# Minibinder designs against ketosteroid isomerase

The target is ketosteroid isomerase from Erythrobacteraceae.

Target sequence: MPETVRRAIKDLMAEYSHNLDAMEDAEKVVAIFTPDAVVDFSAVGFPAMNGEEEIRGFFAGLFPAMAGQFHDMANFRPASWDGEVAIGETYVIGMGQPKEGDLIHVQVKYRWECIETADGWRCRRFTLKPMMPA

Starting binder sequence: SSSISILMRSVLEGMLEYFKKEAKEALEEAESSDDDDDDDVDELRSLLSSAGDIAKALEESDPDDAEKYREMMEEIQELTREAIAIKERRRRR

This is the structural model for those sequences.
């Protein structure tokens, strides 16, 4: 994977975490993804989201339900490069305080499939792998 | 119930409210505009499919409130189908 591509997708992952934790505007999170992206959080109990409208709906539903969130990414590595599609992985420790219920902790590995678009690098597929027992 | 289960229901309900808002806006646009795109109809059909999947997930996870989710889905269906019908009538002209 070229260093410029590695930096671009790592920066895209960081921007996602900043926009997610800011909880100000679901559009800022949607902008991370291609219009036809698949975001599959089924490994942590949410349905998969297919396309920008479902992704927007998810974050528009999430932000009012949360009092706060915190996501820290570490140990990024390139996983695959075929000259067009970049796959990157990162460890994430996530915390979220719902308005109702106890603090949620997650320890996951992200897998992002990214492509370059006219507007820059975007994620077209996002999956999670739990790294700790439930 | 766990905090994750409570959050999941809240998020899924919020997604249905979001899709209802989108359906209302699409109907208002259809009623006030003569210039419709073919992609707008396909997007509305996708909205129906997405909302249906979410309503089903809510009914399965919270069967005690199943009637609430069915009523929400019926409202989305009425709004979306009416918007589609308006746009399709205009395209056939």
């Amino acid at each position: 994977m070229p260093e410029t591509v590695r930096r671009a997708i790592k920066d895209l992952m960081a921007e996602y975490s900043h926009n997610l934790d800011a909880m100000e505007d679901a559009e800022k999170v949607v902008a991370i993804f291609t219009p036809d992206a698949v975001v599959d959080f089924s490994a942590v109990g949410f349905p998969a989201m297919n396309g920008e409208e479902e992704i927007r709906g998810f974050f528009a539903g999430l932000f009012p339900a949360m009092a706060g969130q915190f996501h820290d990414m570490a140990n990024f590595r390139p996983a695959s490069w075929d000259g067009e599609v970049a796959i990157g992985e990162t460890y994430v420790i996530g915390m979220g305080q719902p308005k109702e219920g106890d603090l949620i902790h997650v320890q996951v590995k992200y897998r992002w499939e990214c492509i370059e678009t006219a507007d820059g690098w975007r994620c077209r597929r996002f999956t999670l792998k739990p790294m700790m027992p439930a | 119930s766990s905090s994750i289960s409570i959050l999941m229901r809240s998020v899924l309900e919020g997604m249905l409210e979001y899709f209802k808002k989108e359906a209302k806006e699409a109907l208002e646009e259809a009623e006030s505009s003569d210039d419709d795109d073919d992609d707008d109809v396909d997007e509305l059909r996708s909205l129906l499919s997405s909302a249906g999947d979410i309503a089903k997930a809510l009914e399965e996870s919270d069967p005690d409130d199943a009637e609430k989710y069915r009523e929400m889905m019926e409202e989305i269906q009425e709004l979306t189908r009416e918007a589609i019908a308006i746009k399709e009538r205009r395209r056939r002209r």

All structures and binding outcomes here come from computed models, not measurements.

## 1. S3R and F19H

Scoring placed the binder mutations S3R and F19H far below the current lead, the starting design, in predicted binding. Ser3 had rested against target Gly101, Asp102 and Ile104 and hydrogen-bonded to the Asp102 backbone. Arg3 kept only Asp102, now with a salt bridge, and His19 lost the contact with target Glu54. Binder Ile4 and Leu7 also shed hydrophobic contacts, which the new charge pair probably could not offset.

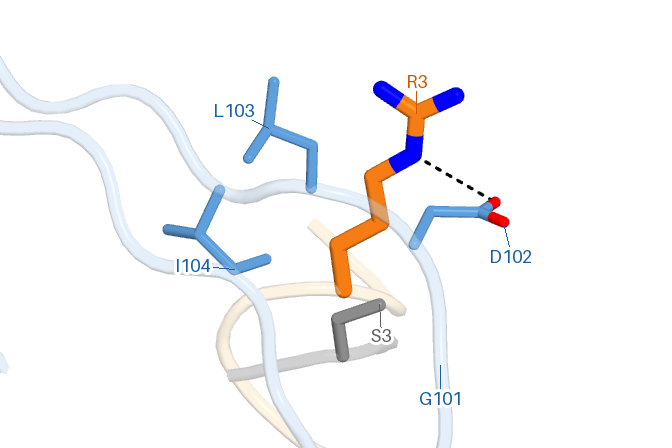
S3R beside target Gly101, Asp102 and Ile104, with the old side chain gray, the new one orange and target residues blue. Each close-up shows one of several predicted models, with close polar atoms joined by dashes; the description keeps to bonds found in a majority of the models.

## 2. I6Q and E22Q

I6Q with E22Q was predicted to be neutral for binding. Gln6 settled against target Glu100, which Ile6 had only grazed, and Gln22 removed a negative charge near target Glu53. Both changes looked chemically reasonable but brought no clear gain, so neither was kept.

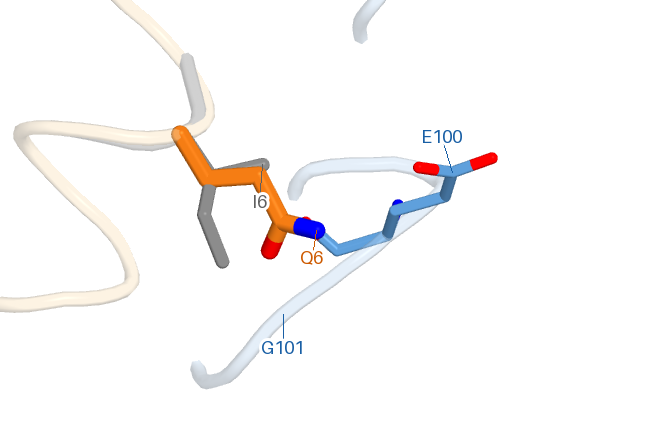
I6Q beside target Glu100 and Gly101.

## 3. M8Q, V11Y and L12I

For M8Q, V11Y and L12I, the computed call was much weaker binding. Binder Met8 had contacted target Phe46, Leu12 had met Pro47, and Val11 had nestled among Phe46, Phe58, Gly61 and Leu62. The mutant could not be placed reliably, leaving its contacts unknown. Tyrosine may be too large for the valine's space, but it was not tested alone.

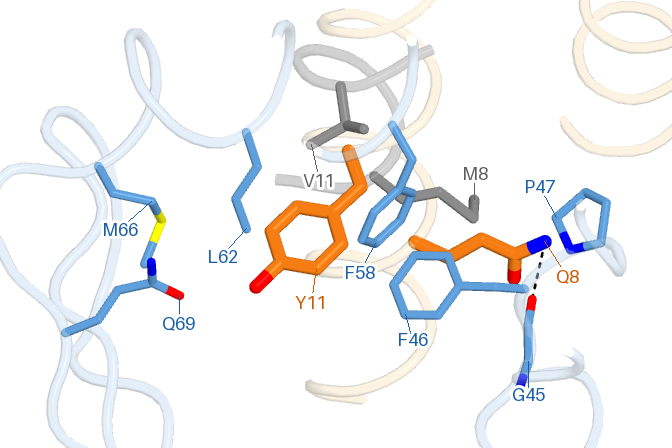
V11Y and M8Q with target Phe46, Pro47, Phe58 and Leu62.

## 4. Y18R and E22R

Due to Y18R and E22R, the modelled interaction was undermined. Tyr18 had hydrogen-bonded to target Glu53 and lain across Arg56, Gly57 and Ala60, whereas Arg18 only skimmed that helix. Arg22 turned a like-charge pairing with Glu53 into a salt bridge, apparently too little to replace the ring's fit.

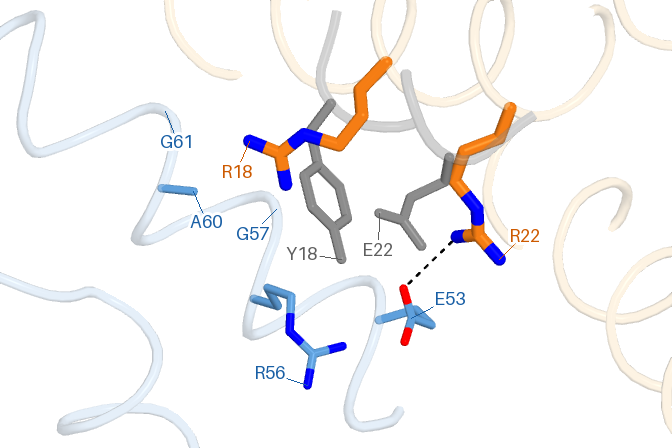
Y18R and E22R beside target Glu53, Arg56, Gly57 and Ala60.

## 5. S3P and F19I

As for S3P and F19I, the binder was expected to end up binding worse. Pro3 still touched target Asp102 but, having no hydrogen-bond donor, lost the bond to its backbone, along with the Gly101 and Ile104 contacts. Ile19 made no lasting contact where Phe19 had met target Glu54. Either loss could have contributed.

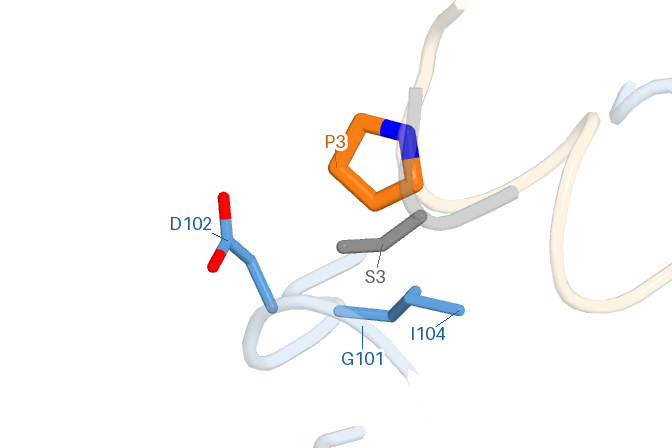
S3P beside target Gly101, Asp102 and Ile104.

## 6. I4K, L7V and L12E

Here I4K, L7V and L12E sharply lowered predicted binding. The binder adopted a different pose: Lys4 left target Ile104 to hydrogen-bond with the Gly45 backbone, and Glu12 met Phe46 instead of Pro47. Val7 reached only Asp102 and Ile104, giving up the leucine's contacts with Phe46, Leu62 and Met66. Two new charges and a shorter side chain probably suited this nonpolar surface poorly.

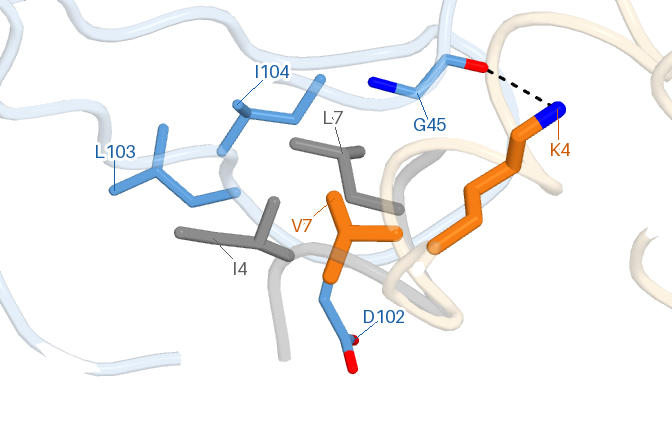
L7V and I4K near target Gly45, Asp102 and Ile104, with the old binder overlaid on the new pose.

## 7. I6M, L7I and M8W

I6M, L7I and M8W scored below the current lead in predicted binding. The pose shifted, with Trp8 keeping target Phe46, adding Ile104 and hydrogen-bonding to the Val44 backbone. Ile7 retained only Ile104, Met6 had no steady partner, and binder Ser3 lost Asp102. Branching close to the backbone may have limited the reach of position 7, as with valine.

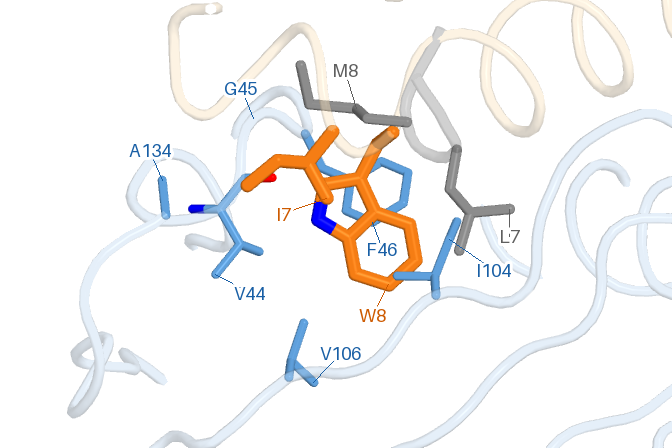
L7I and M8W near target Val44, Phe46 and Ile104, with the old binder overlaid on the new pose.

## 8. S3H, I4F and M8G

The combination of S3H, I4F and M8G was computed to be highly unfavorable for binding. His3 lost all the serine's contacts, Phe4 left target Ile104 and merely brushed Val44, and Gly8 had no side chain to cover Phe46. Binder Tyr18 also lost its hydrogen bond to target Glu53, suggesting that the disturbance spread along the first helix.

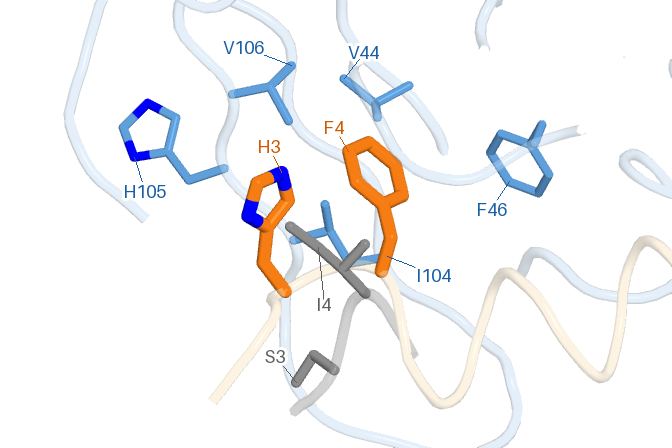
S3H and I4F near target Val44, Phe46 and Ile104, with the old binder overlaid on the new pose.

## 9. L7W and S50G

The prediction for L7W with S50G was weaker binding than the current lead. In a different pose, Trp7 lay against target Val44, Val106, Val108 and Leu128, away from the leucine's site around Leu62 and Met66. That site may not accommodate so large a ring system. On the binder's second helix, Gly50 also gave up the serine's hydrogen bond to target Glu54.

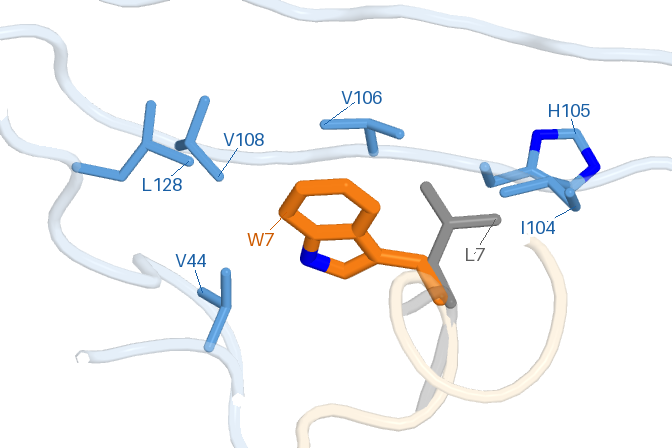
L7W near target Val44, Val106, Val108 and Leu128, with the old binder overlaid on the new pose.

## 10. L12Y and E22S

With L12Y and E22S, the modelled interaction was essentially undisturbed. Tyr12 covered target Pro47 as leucine had, consistent with the tendency of aromatic rings to sit against proline. Ser22 removed the like charge near target Glu53 but made no stable contact. The starting design remained the current lead.

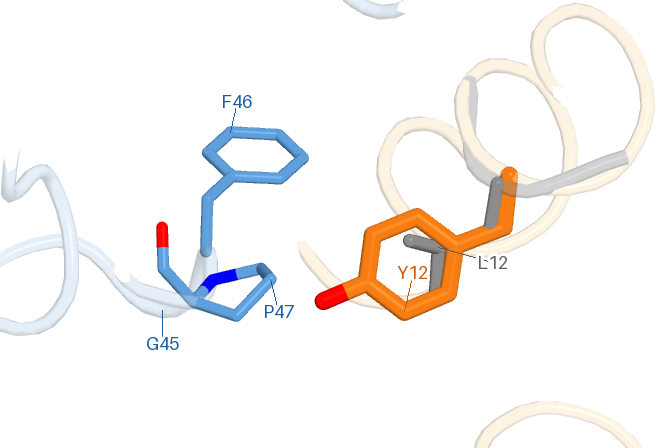
L12Y beside target Gly45, Phe46 and Pro47.

## 11. I4M and E43K

As for I4M and E43K, the binder was predicted to bind better, and this design became the current lead. Met4 kept the contact with target Ile104, while position 43, on the second helix, had no steady partner before or after. Binder Met8 gained target Gly45 and Leu7 lost Phe46. These contacts do not explain the gain, though a more positive binder might suit this acidic target.

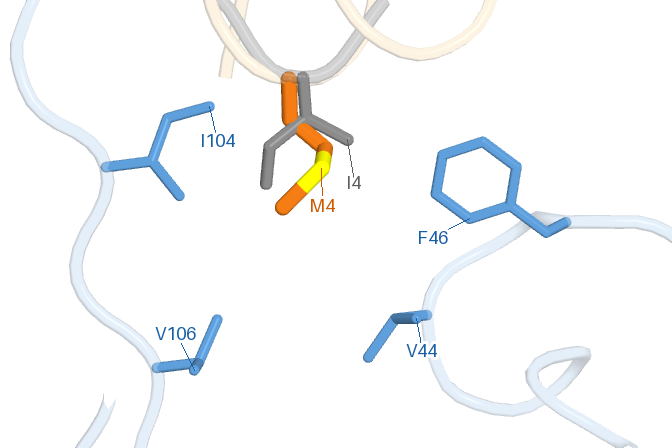
I4M among target Val44, Phe46, Ile104 and Val106.

## 12. M4Y, L7F and S46A

Here M4Y, L7F and S46A lowered expected binding. The pose shifted, and Tyr4 traded target Ile104 for Val44, Val106, Pro130 and Ala134. Phe7 touched Ile104 but not Met66, and binder Ser3 lost Asp102 and Ile104. Ala46 grazed target Glu53, where serine had lacked a steady partner. The bulky tyrosine may have drawn the helix out of position.

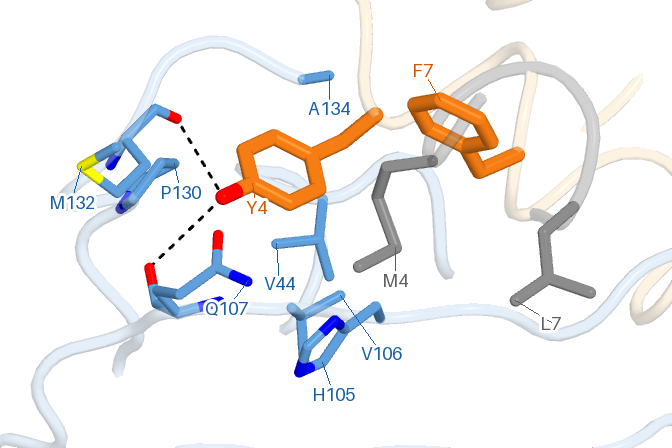
M4Y and L7F near target Val44, Val106, Pro130 and Ala134, with the old binder overlaid on the new pose.

## 13. G14A and Y18N

Scoring put G14A with Y18N below the current lead in predicted binding. The binder took a different pose, in which Asn18 met target Pro64 instead of the tyrosine's partners Glu53, Arg56 and Gly57. Position 14 went from brushing target Gly61 to brushing Ala65, Pro98 and Glu100. Losing the ring or adding a methyl group near the target helix could have caused the move.

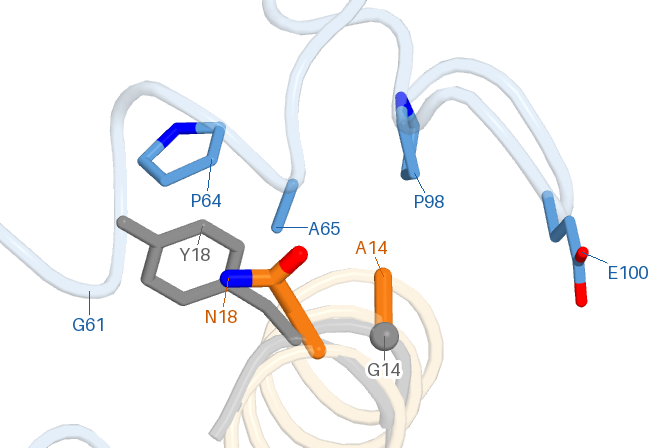
Y18N and G14A near target Gly61, Pro64 and Ala65, with the old binder overlaid on the new pose.

## 14. M8Q, S10T and K56A

M8Q, S10T and K56A together were unfavorable for predicted binding. Gln8 kept target Gly45 and Phe46 and added a hydrogen bond to the Gly45 backbone, while Thr10 firmed up a faint contact with Ala65. Binder position 56 had no steady partner in either form. Binder Ser3, however, lost target Asp102 and Ile104, and a polar amide may be a poorer neighbor for Phe46 than methionine.

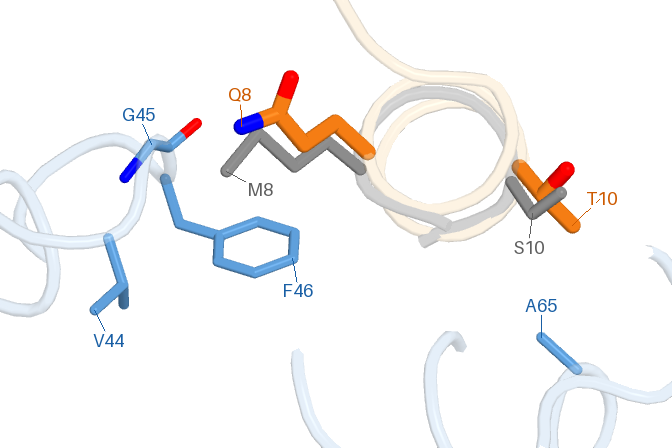
M8Q and S10T with target Gly45, Phe46 and Ala65.

## 15. L12A and Y18E

For L12A with Y18E, the computed call was far weaker binding than the current lead. Ala12 no longer reached target Pro47, and Glu18 lost the hydrogen bond to Glu53 and only skimmed Gly57. The pose shifted, and binder Ser3, Met4 and Met8 each lost a contact. Removing two large side chains probably left the helix poorly supported.

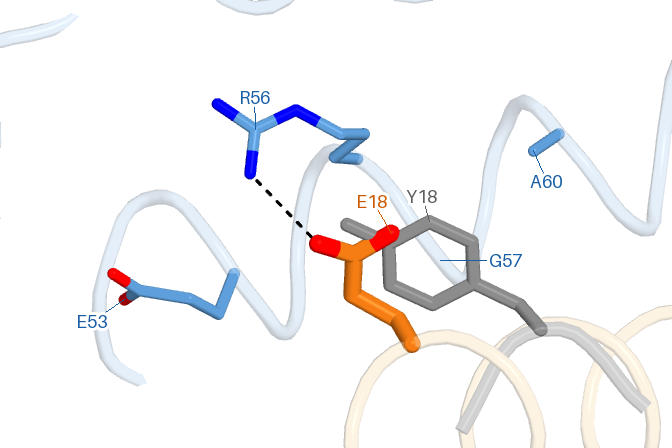
Y18E beside target Glu53, Arg56, Gly57 and Ala60.

## 16. M8Y, S10T and E22W

Due to M8Y, S10T and E22W, the predicted interaction was weakened. Tyr8 held target Phe46 but lost Gly45, Thr10 again met Ala65, and Trp22 lay against Glu53 in place of a like charge. Binder Ser3 lost target Ile104 and Ile6 lost Glu100. The added bulk may have loosened the start of the helix, though no single cause stood out.

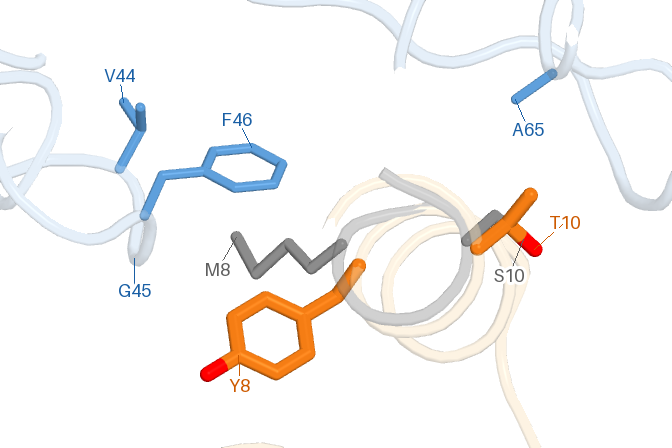
M8Y and S10T with target Gly45, Phe46 and Ala65.

## 17. I6V and L12I

As for I6V and L12I, the binder came out binding worse in the model. The shorter Val6 made only glancing contact with target Glu100, and Ile12 met Phe46 instead of Pro47. Farther along, binder Tyr18 lost its hydrogen bond to target Glu53. Even these conservative mutations appeared to alter how the helix sat.

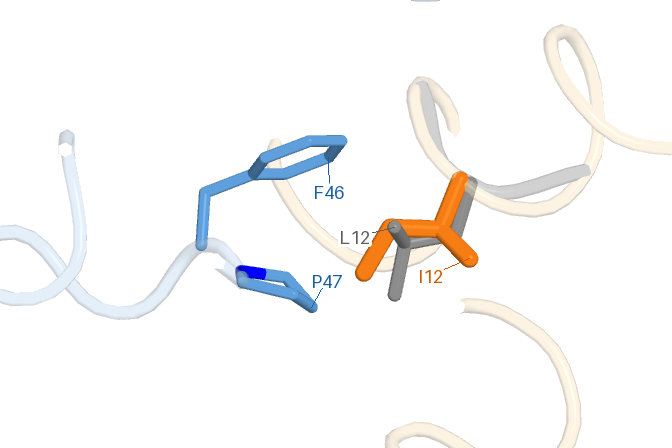
L12I beside target Phe46 and Pro47.

## 18. M15L and Y18E

Here M15L and Y18E greatly lowered computed binding. Leu15 kept target Gly57 and Phe58 and added Glu54. Glu18 formed a salt bridge with target Arg56, but lost the hydrogen bond to Glu53 and placed a negative charge beside it. Binder Val11 lost target Gly61, and Ser50 lost close contact with Glu54. Once more, a salt bridge seemed a poor exchange for the tyrosine ring.

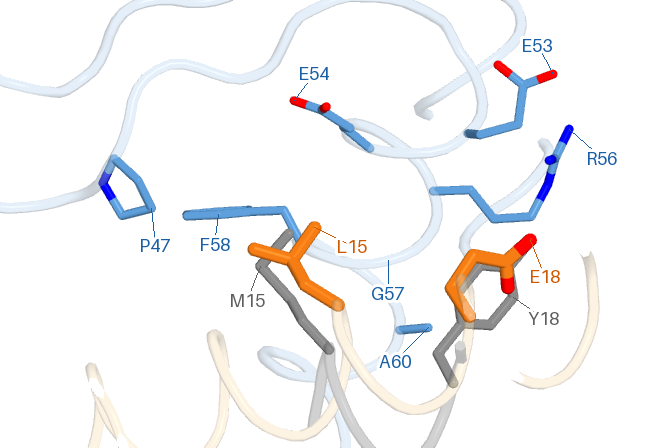
Y18E and M15L beside target Glu53, Glu54, Arg56, Gly57 and Phe58.

## 19. I6M, L7F and E22P

I6M, L7F and E22P scored above the current lead in predicted binding and were kept. Where Leu7 had contacted target Met66 and Ile104, Phe7 also reached Leu62, Ala65 and Pro98. Met6 retained Glu100, and Pro22 rested against Glu53 without a like charge. Binder Met15 gained target Met49, and binder Ser46 and the Leu47 backbone formed hydrogen bonds to target Glu54, although Ser3 lost Ile104 and Ser50 lost some contact with Glu54.

Better filling of the hydrophobic site is a plausible explanation, but no mutation was isolated. L7F had also appeared in design 12, with other mutations, a shifted pose and weaker predicted binding.

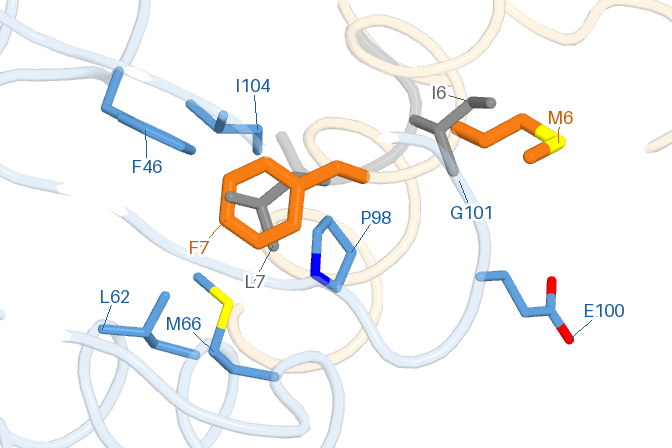
L7F and I6M among target Leu62, Met66, Pro98, Glu100 and Ile104.

## The final design

Design 19 was the best overall, carrying I4M, I6M, L7F, E22P and E43K. Its interface was confidently modelled, and its predicted binding was far better than that of the starting design.

Final binder sequence: SSSMSMFMRSVLEGMLEYFKKPAKEALEEAESSDDDDDDDVDKLRSLLSSAGDIAKALEESDPDDAEKYREMMEEIQELTREAIAIKERRRRR

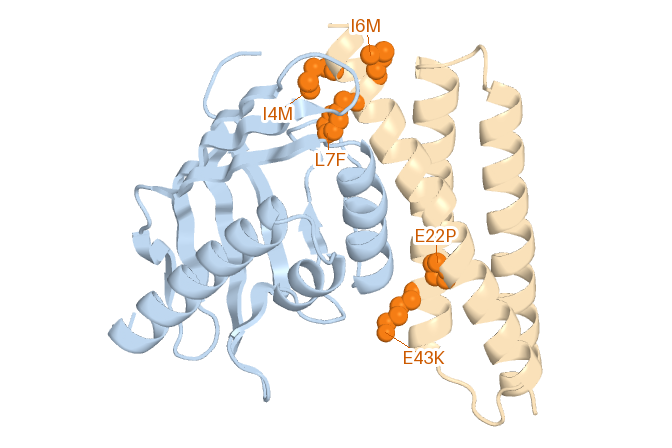
The final complex, with the target pale blue, the binder pale orange and side chains that differ from the start shown as orange spheres.

## What the predictions favor

The predictions favored a hydrophobic face on the binder's first helix: Phe7 among target Leu62, Met66, Pro98 and Ile104, a compact Val11 against Phe46, Phe58 and Leu62, and Met15 over Met49, Gly57 and Phe58. Binder Met8 and Leu12 covered the target's Gly45–Pro47 loop, with tyrosine tolerated at 12, and Met6 lay against Glu100.

Polar contacts completed the interface. Binder Tyr18 combined a flat ring with a hydrogen bond to target Glu53, while binder Ser46, Ser50 and the Leu47 backbone bonded to target Glu54. Position 22 tolerated glutamine, serine and proline.

Every design that replaced binder Ser3, Met8, Tyr18 or Phe19 had weaker predicted binding, as did those with valine, isoleucine or tryptophan at 7 or an aromatic ring at 4. The models also disfavored giving up close-fitting contacts for salt bridges, and every design that moved the pose fared worse. Because mutations always came in groups, these preferences remain inferences.